The binder covered a largely helical surface of a hemerythrin-like domain-containing protein from Comamonadaceae, where hydrophobic side chains lie among histidines and a few charged groups. It was a 79-residue minibinder that met this surface with its first two helices. All structures and binding outcomes described here were computed, and none was measured.

Target sequence: MTSTSTTRNAANDAPRLGPDLLYLLQRLPRERWPAEAAHGTAGVWLNMHASLRHGQRQLEALAQQWQHKAVDWVGFRKQALPMLDAHLGHLHGHHRLEDQHYFPAMRRAEPRLDKGFNLRAADHERIDASVRDLQRLRTQLAHASPAEAAAWQCAHDMARALPVCGTLLAQHLGDEEDLVIPLLALSEAAPRAA

Starting binder sequence: MTEEQRKSAKKLIKRLLRRLKRVMRKAKKKKKFSPSDKLIIRFLIQQIKFYMDQIGSDDDDTFEKIEKLLEKYEKIIDE

In silico complex, binder last:
């Protein structure tokens, strides 16, 4: 477990958004989310992100076990393949829905945040590159024999690549939450201007 | 999926469905669906579908009824 599963939920981390994108976050700062947002639709969004963070943490924990020789190659492969398939598919599917469906709707609801959603879509492209690299390594791992030196190099390469994906994901999810959580919470709580 | 996980997922689906119905009712009172309304409704629909898929299609007739309701709601907000 990490108390910083999103860096934006950790105490006193400054938002990474430019000043023109902070107005909704300023109305509903992160410290108020547990009391004011977590029980509504914004809470559902946070739970979805927690599921993505959990999958990433589990893979990084397995990578650590490999790097510290706490699991052998056969054990690493047996665990890594299904965990990668579930996590990478989950991550890719959610980002596709955001790019194709949720972000366009959010831009329509709050046009002033458009630049923020451009940045979040660009994050998805960087994460996609990391996902494609992990998928390539997953394929190599699936076909490898433990008698081969290349099989051990594949496990090492994968163990190094997983934290890179984790860093990109952690930054992205925190930045996205700073836009999305106040938007959802304030939209659901307040009546529309007549 | 363990029996506890299945029970927890079904409980969550019920909560999501209650929220979706409430959001739909409030939005219909306003006589039209704003972009924010549509966003929230579509997101809740997708979350319900996600947990239903995780539980599986072998559940009772309840999931079939929910799927028909979600399709109805999707059609309404696309008007």
């Amino acid at each position: 477990m990490t108390s910083t599963s999103t860096t934006r939920n950790a105490a006193n981390d400054a938002p990474r958004l430019g000043p023109d994108l902070l107005y909704l976050l300023q109305r509903l700062p992160r410290e108020r989310w547990p009391a004011e947002a977590a029980h509504g639709t914004a809470g559902v969004w946070l739970n979805m992100h927690a599921s993505l963070r959990h999958g990433q943490r589990q893979l990084e924990a397995l990578a650590q076990q490999w790097q510290h020789k706490a699991v052998d190659w056969v054990g690493f492969r047996k665990q890594a393949l299904p965990m990668l398939d579930a996590h990478l598919g989950h991550l890719h599917g959610h980002h596709r829905l955001e790019d194709q469906h949720y972000f366009p709707a959010m831009r329509r609801a709050e046009p002033r945040l458009d630049k923020g959603f451009n940045l979040r879509a660009a994050d998805h492209e960087r994460i996609d590159a990391s996902v494609r690299d992990l998928q390539r390594l997953r394929t190599q791992l699936a076909h490898a024999s433990p008698a081969e030196a290349a099989a051990w190099q594949c496990a090492h390469d994968m163990a190094r690549a997983l934290p890179v994906c984790g860093t990109l994901l952690a930054q992205h999810l925190g930045d996205e939450e700073d836009l999305v959580i106040p938007l959802l919470a304030l939209s659901e709580a307040a009546p529309r201007a007549a | 999926m363990t029996e506890e996980q299945r029970k927890s997922a079904k409980k969550l689906i019920k909560r999501l469905l209650r929220r979706l119905k409430r959001v739909m009712r409030k939005a219909k009172k306003k006589k039209k669906f704003s972009p924010s309304d549509k966003l929230i409704i579509r997101f809740l629909i997708q979350q319900i579908k996600f947990y239903m898929d995780q539980i599986g299609s072998d559940d009772d007739d309840t999931f079939e009824k929910i799927e028909k309701l979600l399709e109805k709601y999707e059609k309404i907000i696309d008007e």

Each round altered the running best and was compared with it. Every mutation was in the binder.

## Round 1: R15W

R15, on helix 1, had no stable contact with the target. Tryptophan there gave a predicted gain and was carried forward. Its ring settled against target G40 and V44, while binder R19 lost a hydrogen bond to the backbone of target H39. Glycine leaves the backbone exposed, which probably suits a broad, flat ring.

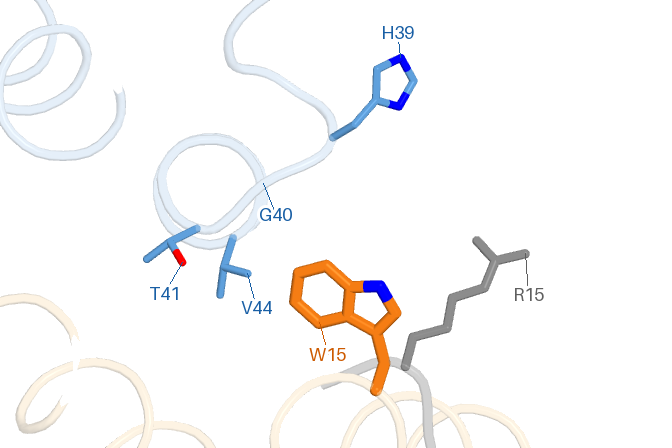
R15W beside target H39, G40, T41 and V44, with the old side chain gray, the new one orange and the target's residues blue. Throughout, dashed lines are the polar contacts of just the one model drawn; some don't hold up in repeat predictions, and the text doesn't count them.

## Round 2: I40V

I40, on helix 2, lay against target T41, L184, S187 and E188. Valine was predicted to be tolerated, leaving the running best unchanged. It no longer reached target L184, but binder L44 met target T41, perhaps compensating.

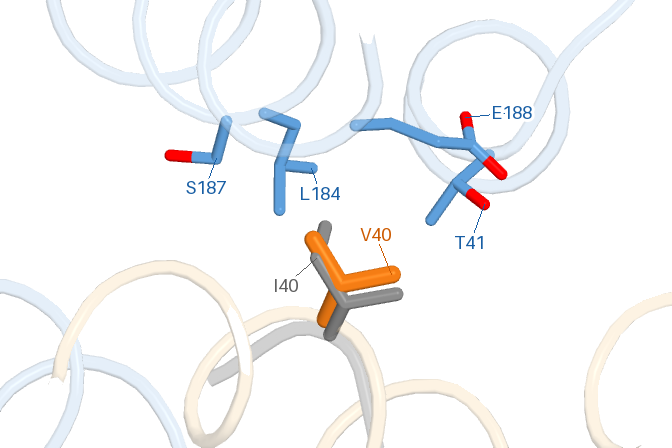
I40V with target T41, L184, S187 and E188.

## Round 3: V23Q

V23, on helix 1, only grazed target E188. With glutamine, predicted affinity held level, and the mutation was not kept. That contact stayed marginal, and a new hydrogen bond from binder K26 to the backbone of target E188 brought no evident benefit.

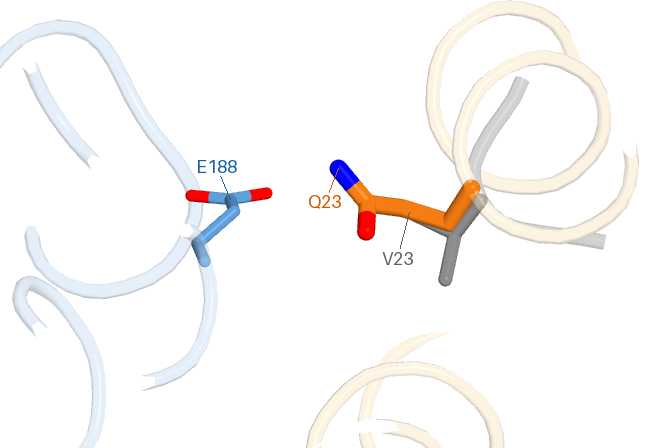
V23Q near target E188.

## Round 4: L16V+V23A+S36D+F43M

Binder L16 and V23 brushed target V44 and E188, respectively, and S36 rested on target S187. Binder F43 sat among target T41, V44, W45, M48 and Y102. The predicted loss was large, and the set was discarded. The binder could not be placed reliably, so its new contacts are unknown. Removing the well-surrounded phenylalanine is a plausible cause, though not isolated.

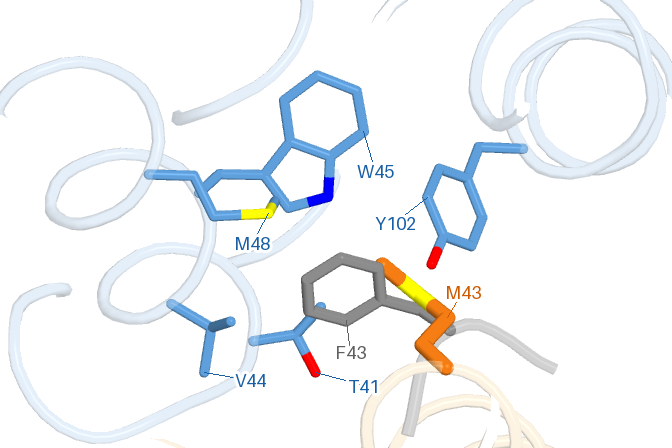
F43M with target T41, V44, W45, M48 and Y102.

## Round 5: S36G+Q47T

On helix 2, S36 touched target S187, while Q47 contacted target V44 and hydrogen-bonded to target Y102. The modelled interface improved, and both mutations joined the running best. G36 made only faint contact, and T47 kept the hydrogen bond. Binder Q46 traded its contact with target Y102 for a hydrogen bond to target H101, and binder F50 reached target L97. Smaller side chains may have let the helix reseat, but neither mutation can be credited alone.

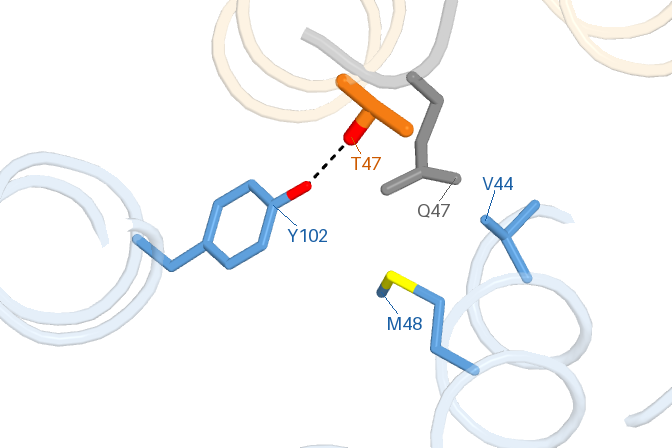
Q47T with target V44, M48 and Y102.

## Round 6: P35S+F43L+L44V+Y51F

Binder P35, L44 and Y51 skimmed target A109, T41 and M48, respectively, while F43 nestled against target T41, V44, W45 and Y102. Predicted affinity was lower, and the set was dropped. Binder F51 gained contact with target M48, but L43 touched only target Y102 and L184. Leucine probably underfilled the ring's space, although the other mutations may have contributed.

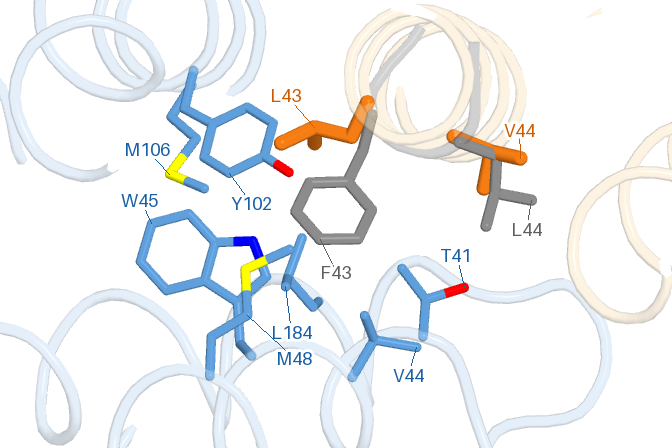
F43L and L44V among target T41, V44, W45, M48, Y102, M106 and L184.

## Round 7: L16F

L16, on helix 1, made slight contact with target V44. Phenylalanine was predicted to be severely damaging and was not retained. It pressed more fully on that valine, while binder I40 lost target T41 and binder L44 gained it. The contacts do not explain so large a loss; the bulky ring may have disturbed how the helices sat.

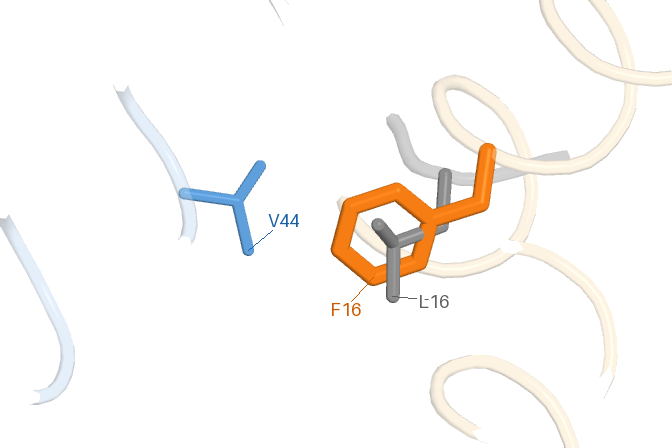
L16F beside target V44.

## Round 8: R42D+F43L

On helix 2, R42 lay near the similarly charged target R108, and F43 occupied its site by target W45. The modelled interface deteriorated sharply, so the running best stood. D42 formed a salt bridge with target R108, but L43 again left target T41, V44 and W45, touching Y102, M106 and L184. An exposed salt bridge probably could not repay the lost aromatic packing.

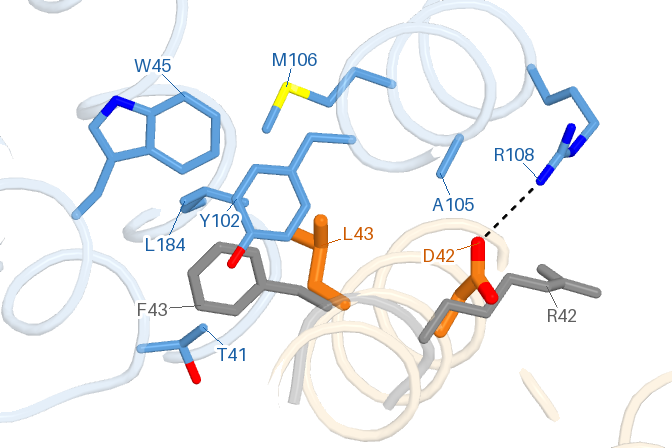
R42D and F43L with target T41, W45, Y102, A105, M106, R108 and L184.

## Round 9: R19E+V23I+R42I+Q46A

Binder R19 touched target G40 and formed a salt bridge with target E188, which binder V23 grazed. Binder R42 was near target R108, and Q46 hydrogen-bonded to target H101. Predicted affinity hardly moved, and nothing was kept. E19 and I23 had no lasting contacts, while I42 met target A105 and A46 met target H101 and Y102. Either the polar links mattered little or the new packing offset their loss.

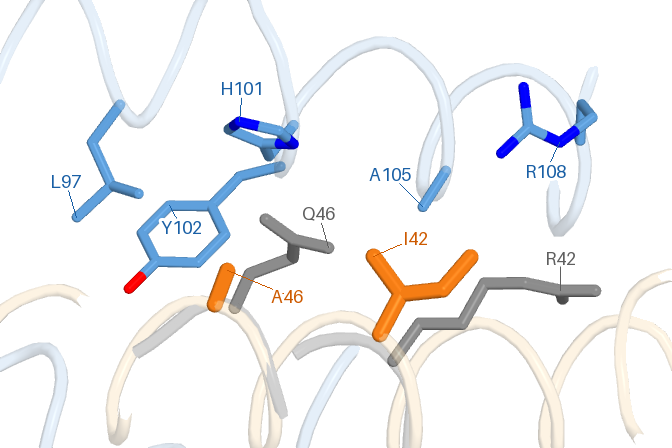
R42I and Q46A with target L97, H101, Y102, A105 and R108.

## Round 10: L16F+G36K+L39Y+F43M

Binder L16 and G36 lightly touched target V44 and S187, respectively. Binder L39 fitted among target A105, M106, A109, L183 and L184, and F43 lay by target W45. A large predicted loss followed, and the set was rejected. No dependable binding arrangement emerged. L16F had been damaging alone in the predictions, so the others' effects cannot be judged.

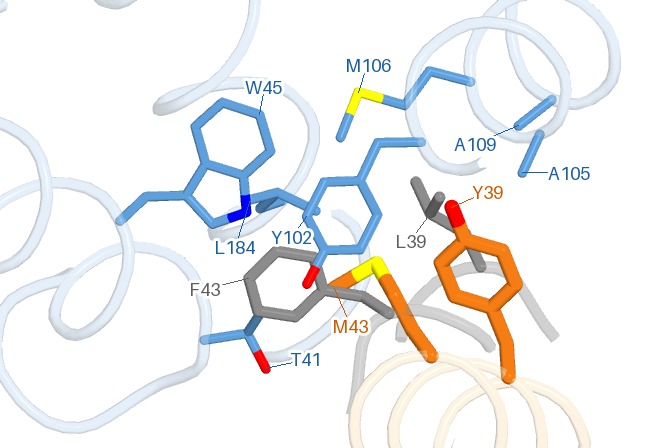
L39Y and F43M with target T41, W45, Y102, A105, M106, A109 and L184.

## Round 11: R42S

Binder R42 still faced the positive charge of target R108. Serine was predicted to be neutral and was not adopted. It removed the charge pairing and just reached target A105, suggesting that any repulsion had cost little.

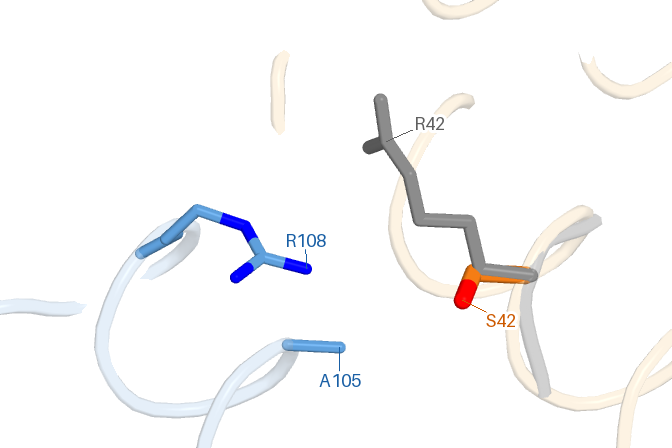
R42S near target A105 and R108.

## Round 12: L16S+R19L+V23Q+F50Y

On helix 1, L16 skimmed target V44, R19 contacted target G40 and paired with target E188, and V23 brushed that glutamate. On helix 2, F50 rested on target L97. The combination was predicted to be advantageous and became the running best.

L19 kept target G40 without the salt bridge, Y50 added target G93, and S16 and Q23 remained marginal. Binder E4 and Q5 formed hydrogen bonds to target H54 and the backbone of target A86, respectively, and binder L12 reached target N47. Helix 1 may have settled along more of its length. V23Q alone had been neutral, but the credit cannot be divided.

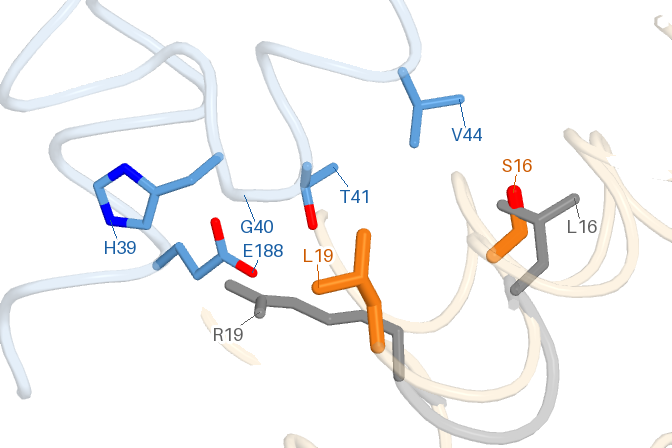
L16S and R19L with target H39, G40, T41, V44 and E188.

## Round 13: Y50W

Binder Y50 covered target G93 and L97. Tryptophan left the modelled interface about as good and was not kept. It touched the same residues, so the larger ring apparently found nothing more to cover.

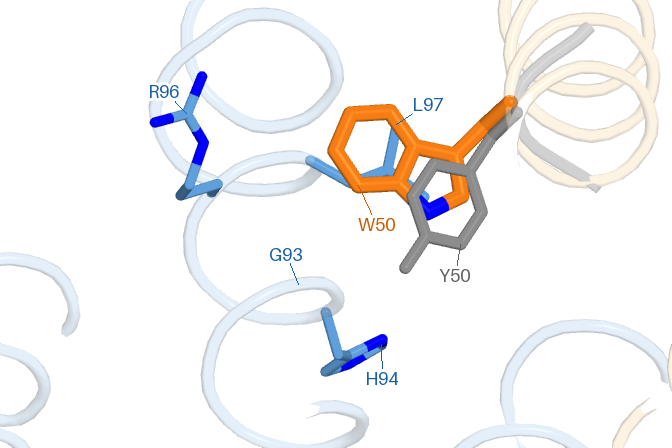
Y50W with target G93, H94, R96 and L97.

## Round 14: I40V

In the updated running best, I40 still touched target T41, L184, S187 and E188. Valine again left predicted affinity similar and was set aside. It lost target L184, which binder F43 picked up, perhaps in compensation, and binder Q23 hydrogen-bonded to target E188.

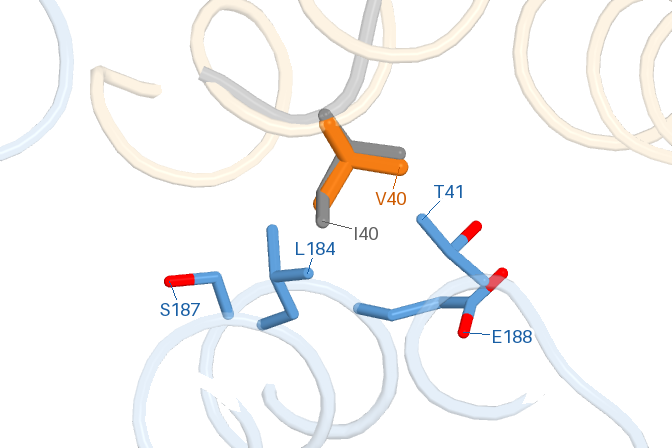
I40V beside target T41, L184, S187 and E188.

## Round 15: Q5F+L12M+L19Y+Y50Q

Binder Q5 hydrogen-bonded to the backbone of target A86, and L12 touched target V44 and N47. Binder L19 lay on target G40, and Y50 on target G93 and L97. Predicted affinity was far lower, and the set was abandoned.

F5 exchanged the hydrogen bond for contact with target H90, M12 added target M48, and Q50 lost target G93. Y19 reached target V44 and hydrogen-bonded to the backbone of target H39, a residue binder W15 no longer touched. Crowding of W15 or loss of the ring at position 50 could be responsible.

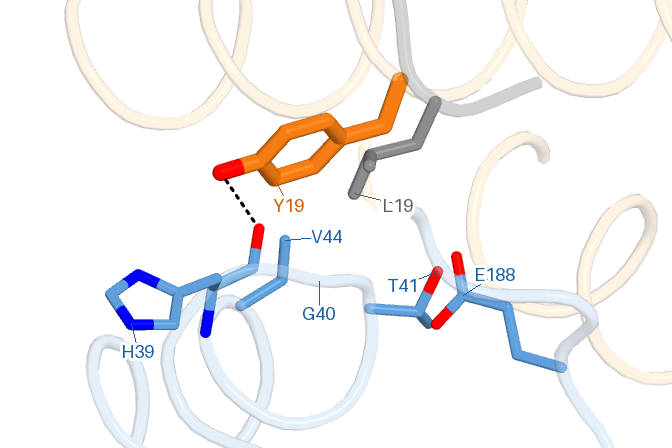
L19Y with target H39, G40, T41, V44 and E188.

## Round 16: P35A

P35, on helix 2, had no persistent target contact. Alanine brought neither a predicted gain nor a loss, and proline stayed. A35 was equally detached, which probably explains the indifference.

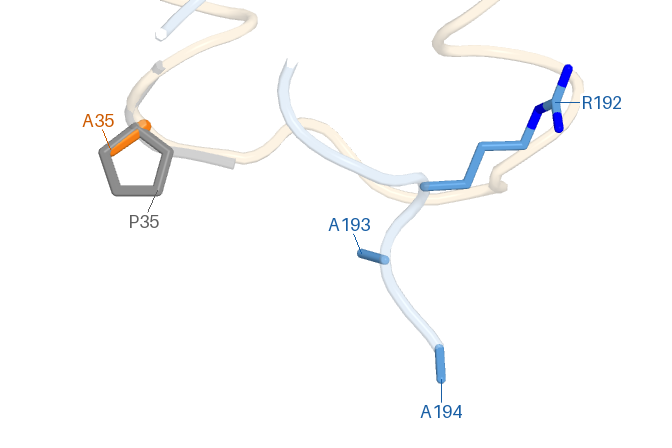
P35A with target R192, A193 and A194.

## Round 17: L12M

L12, on helix 1, contacted target V44 and N47. Methionine was predicted to be tolerated but was not carried forward. Similarly sized and hydrophobic, it kept the same partners, making it an unlikely sole cause of the loss in round 15.

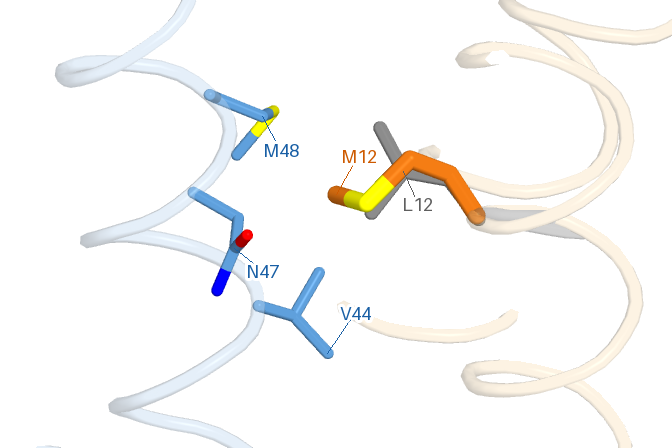
L12M with target V44, N47 and M48.

## Round 18: I40V+I55V

Binder I40 lay against target T41, L184, S187 and E188, while I55, also on helix 2, had no regular target contact. The modelled interface was essentially no better or worse, and the running best remained. V40 again ceded target L184 to binder F43, and V55 stayed clear of the target, so both trims probably cost little.

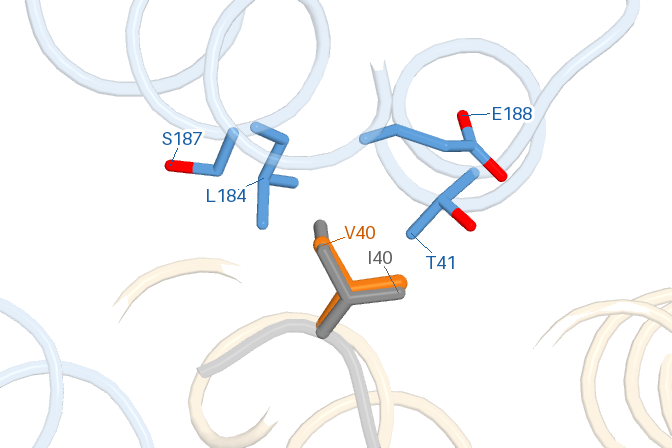
I40V among target T41, L184, S187 and E188.

## What this target wants

The best design came from round 12 and carried R15W+L16S+R19L+V23Q+S36G+Q47T+F50Y. Its interface was modelled with confidence, and its predicted binding was far better than the starting binder's.

Final binder sequence: MTEEQRKSAKKLIKWSLRLLKRQMRKAKKKKKFSPGDKLIIRFLIQTIKYYMDQIGSDDDDTFEKIEKLLEKYEKIIDE

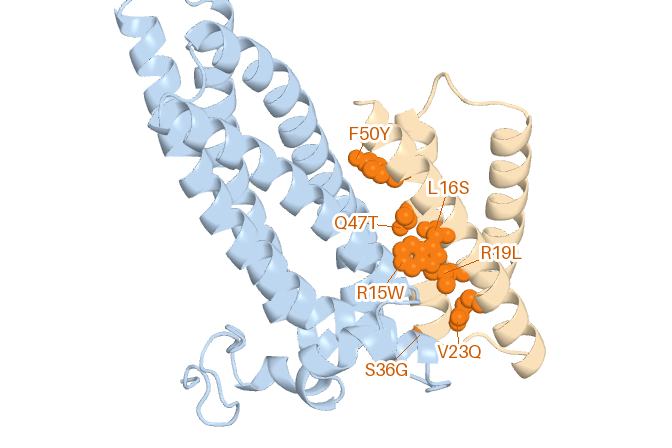
The final complex, with the target pale blue, the binder pale orange and side chains that differ from the start as orange spheres.

The predictions favor a hydrophobic center on helix 2: F43 among target T41, V44, W45, M48 and Y102, L39 against target A105, M106, A109, L183 and L184, and isoleucine or valine at binder position 40. Further along, they favor an aromatic residue at position 50 over target G93 and L97. Binder T47 and Q46 supplied hydrogen bonds to target Y102 and H101, though the latter seemed dispensable.

On helix 1, the clearest single predicted gain was W15, finally lying on target H39, G43 and V44. Leucine or methionine suited position 12. Serine at 16, leucine at 19 and glycine at 36 were favored only within combinations.

The predictions argue against phenylalanine at binder position 16 and against replacing F43, since every variant lacking it fared worse, although each carried other mutations. They give little reason to pursue salt bridges with target R108 or E188 at the expense of close hydrophobic packing.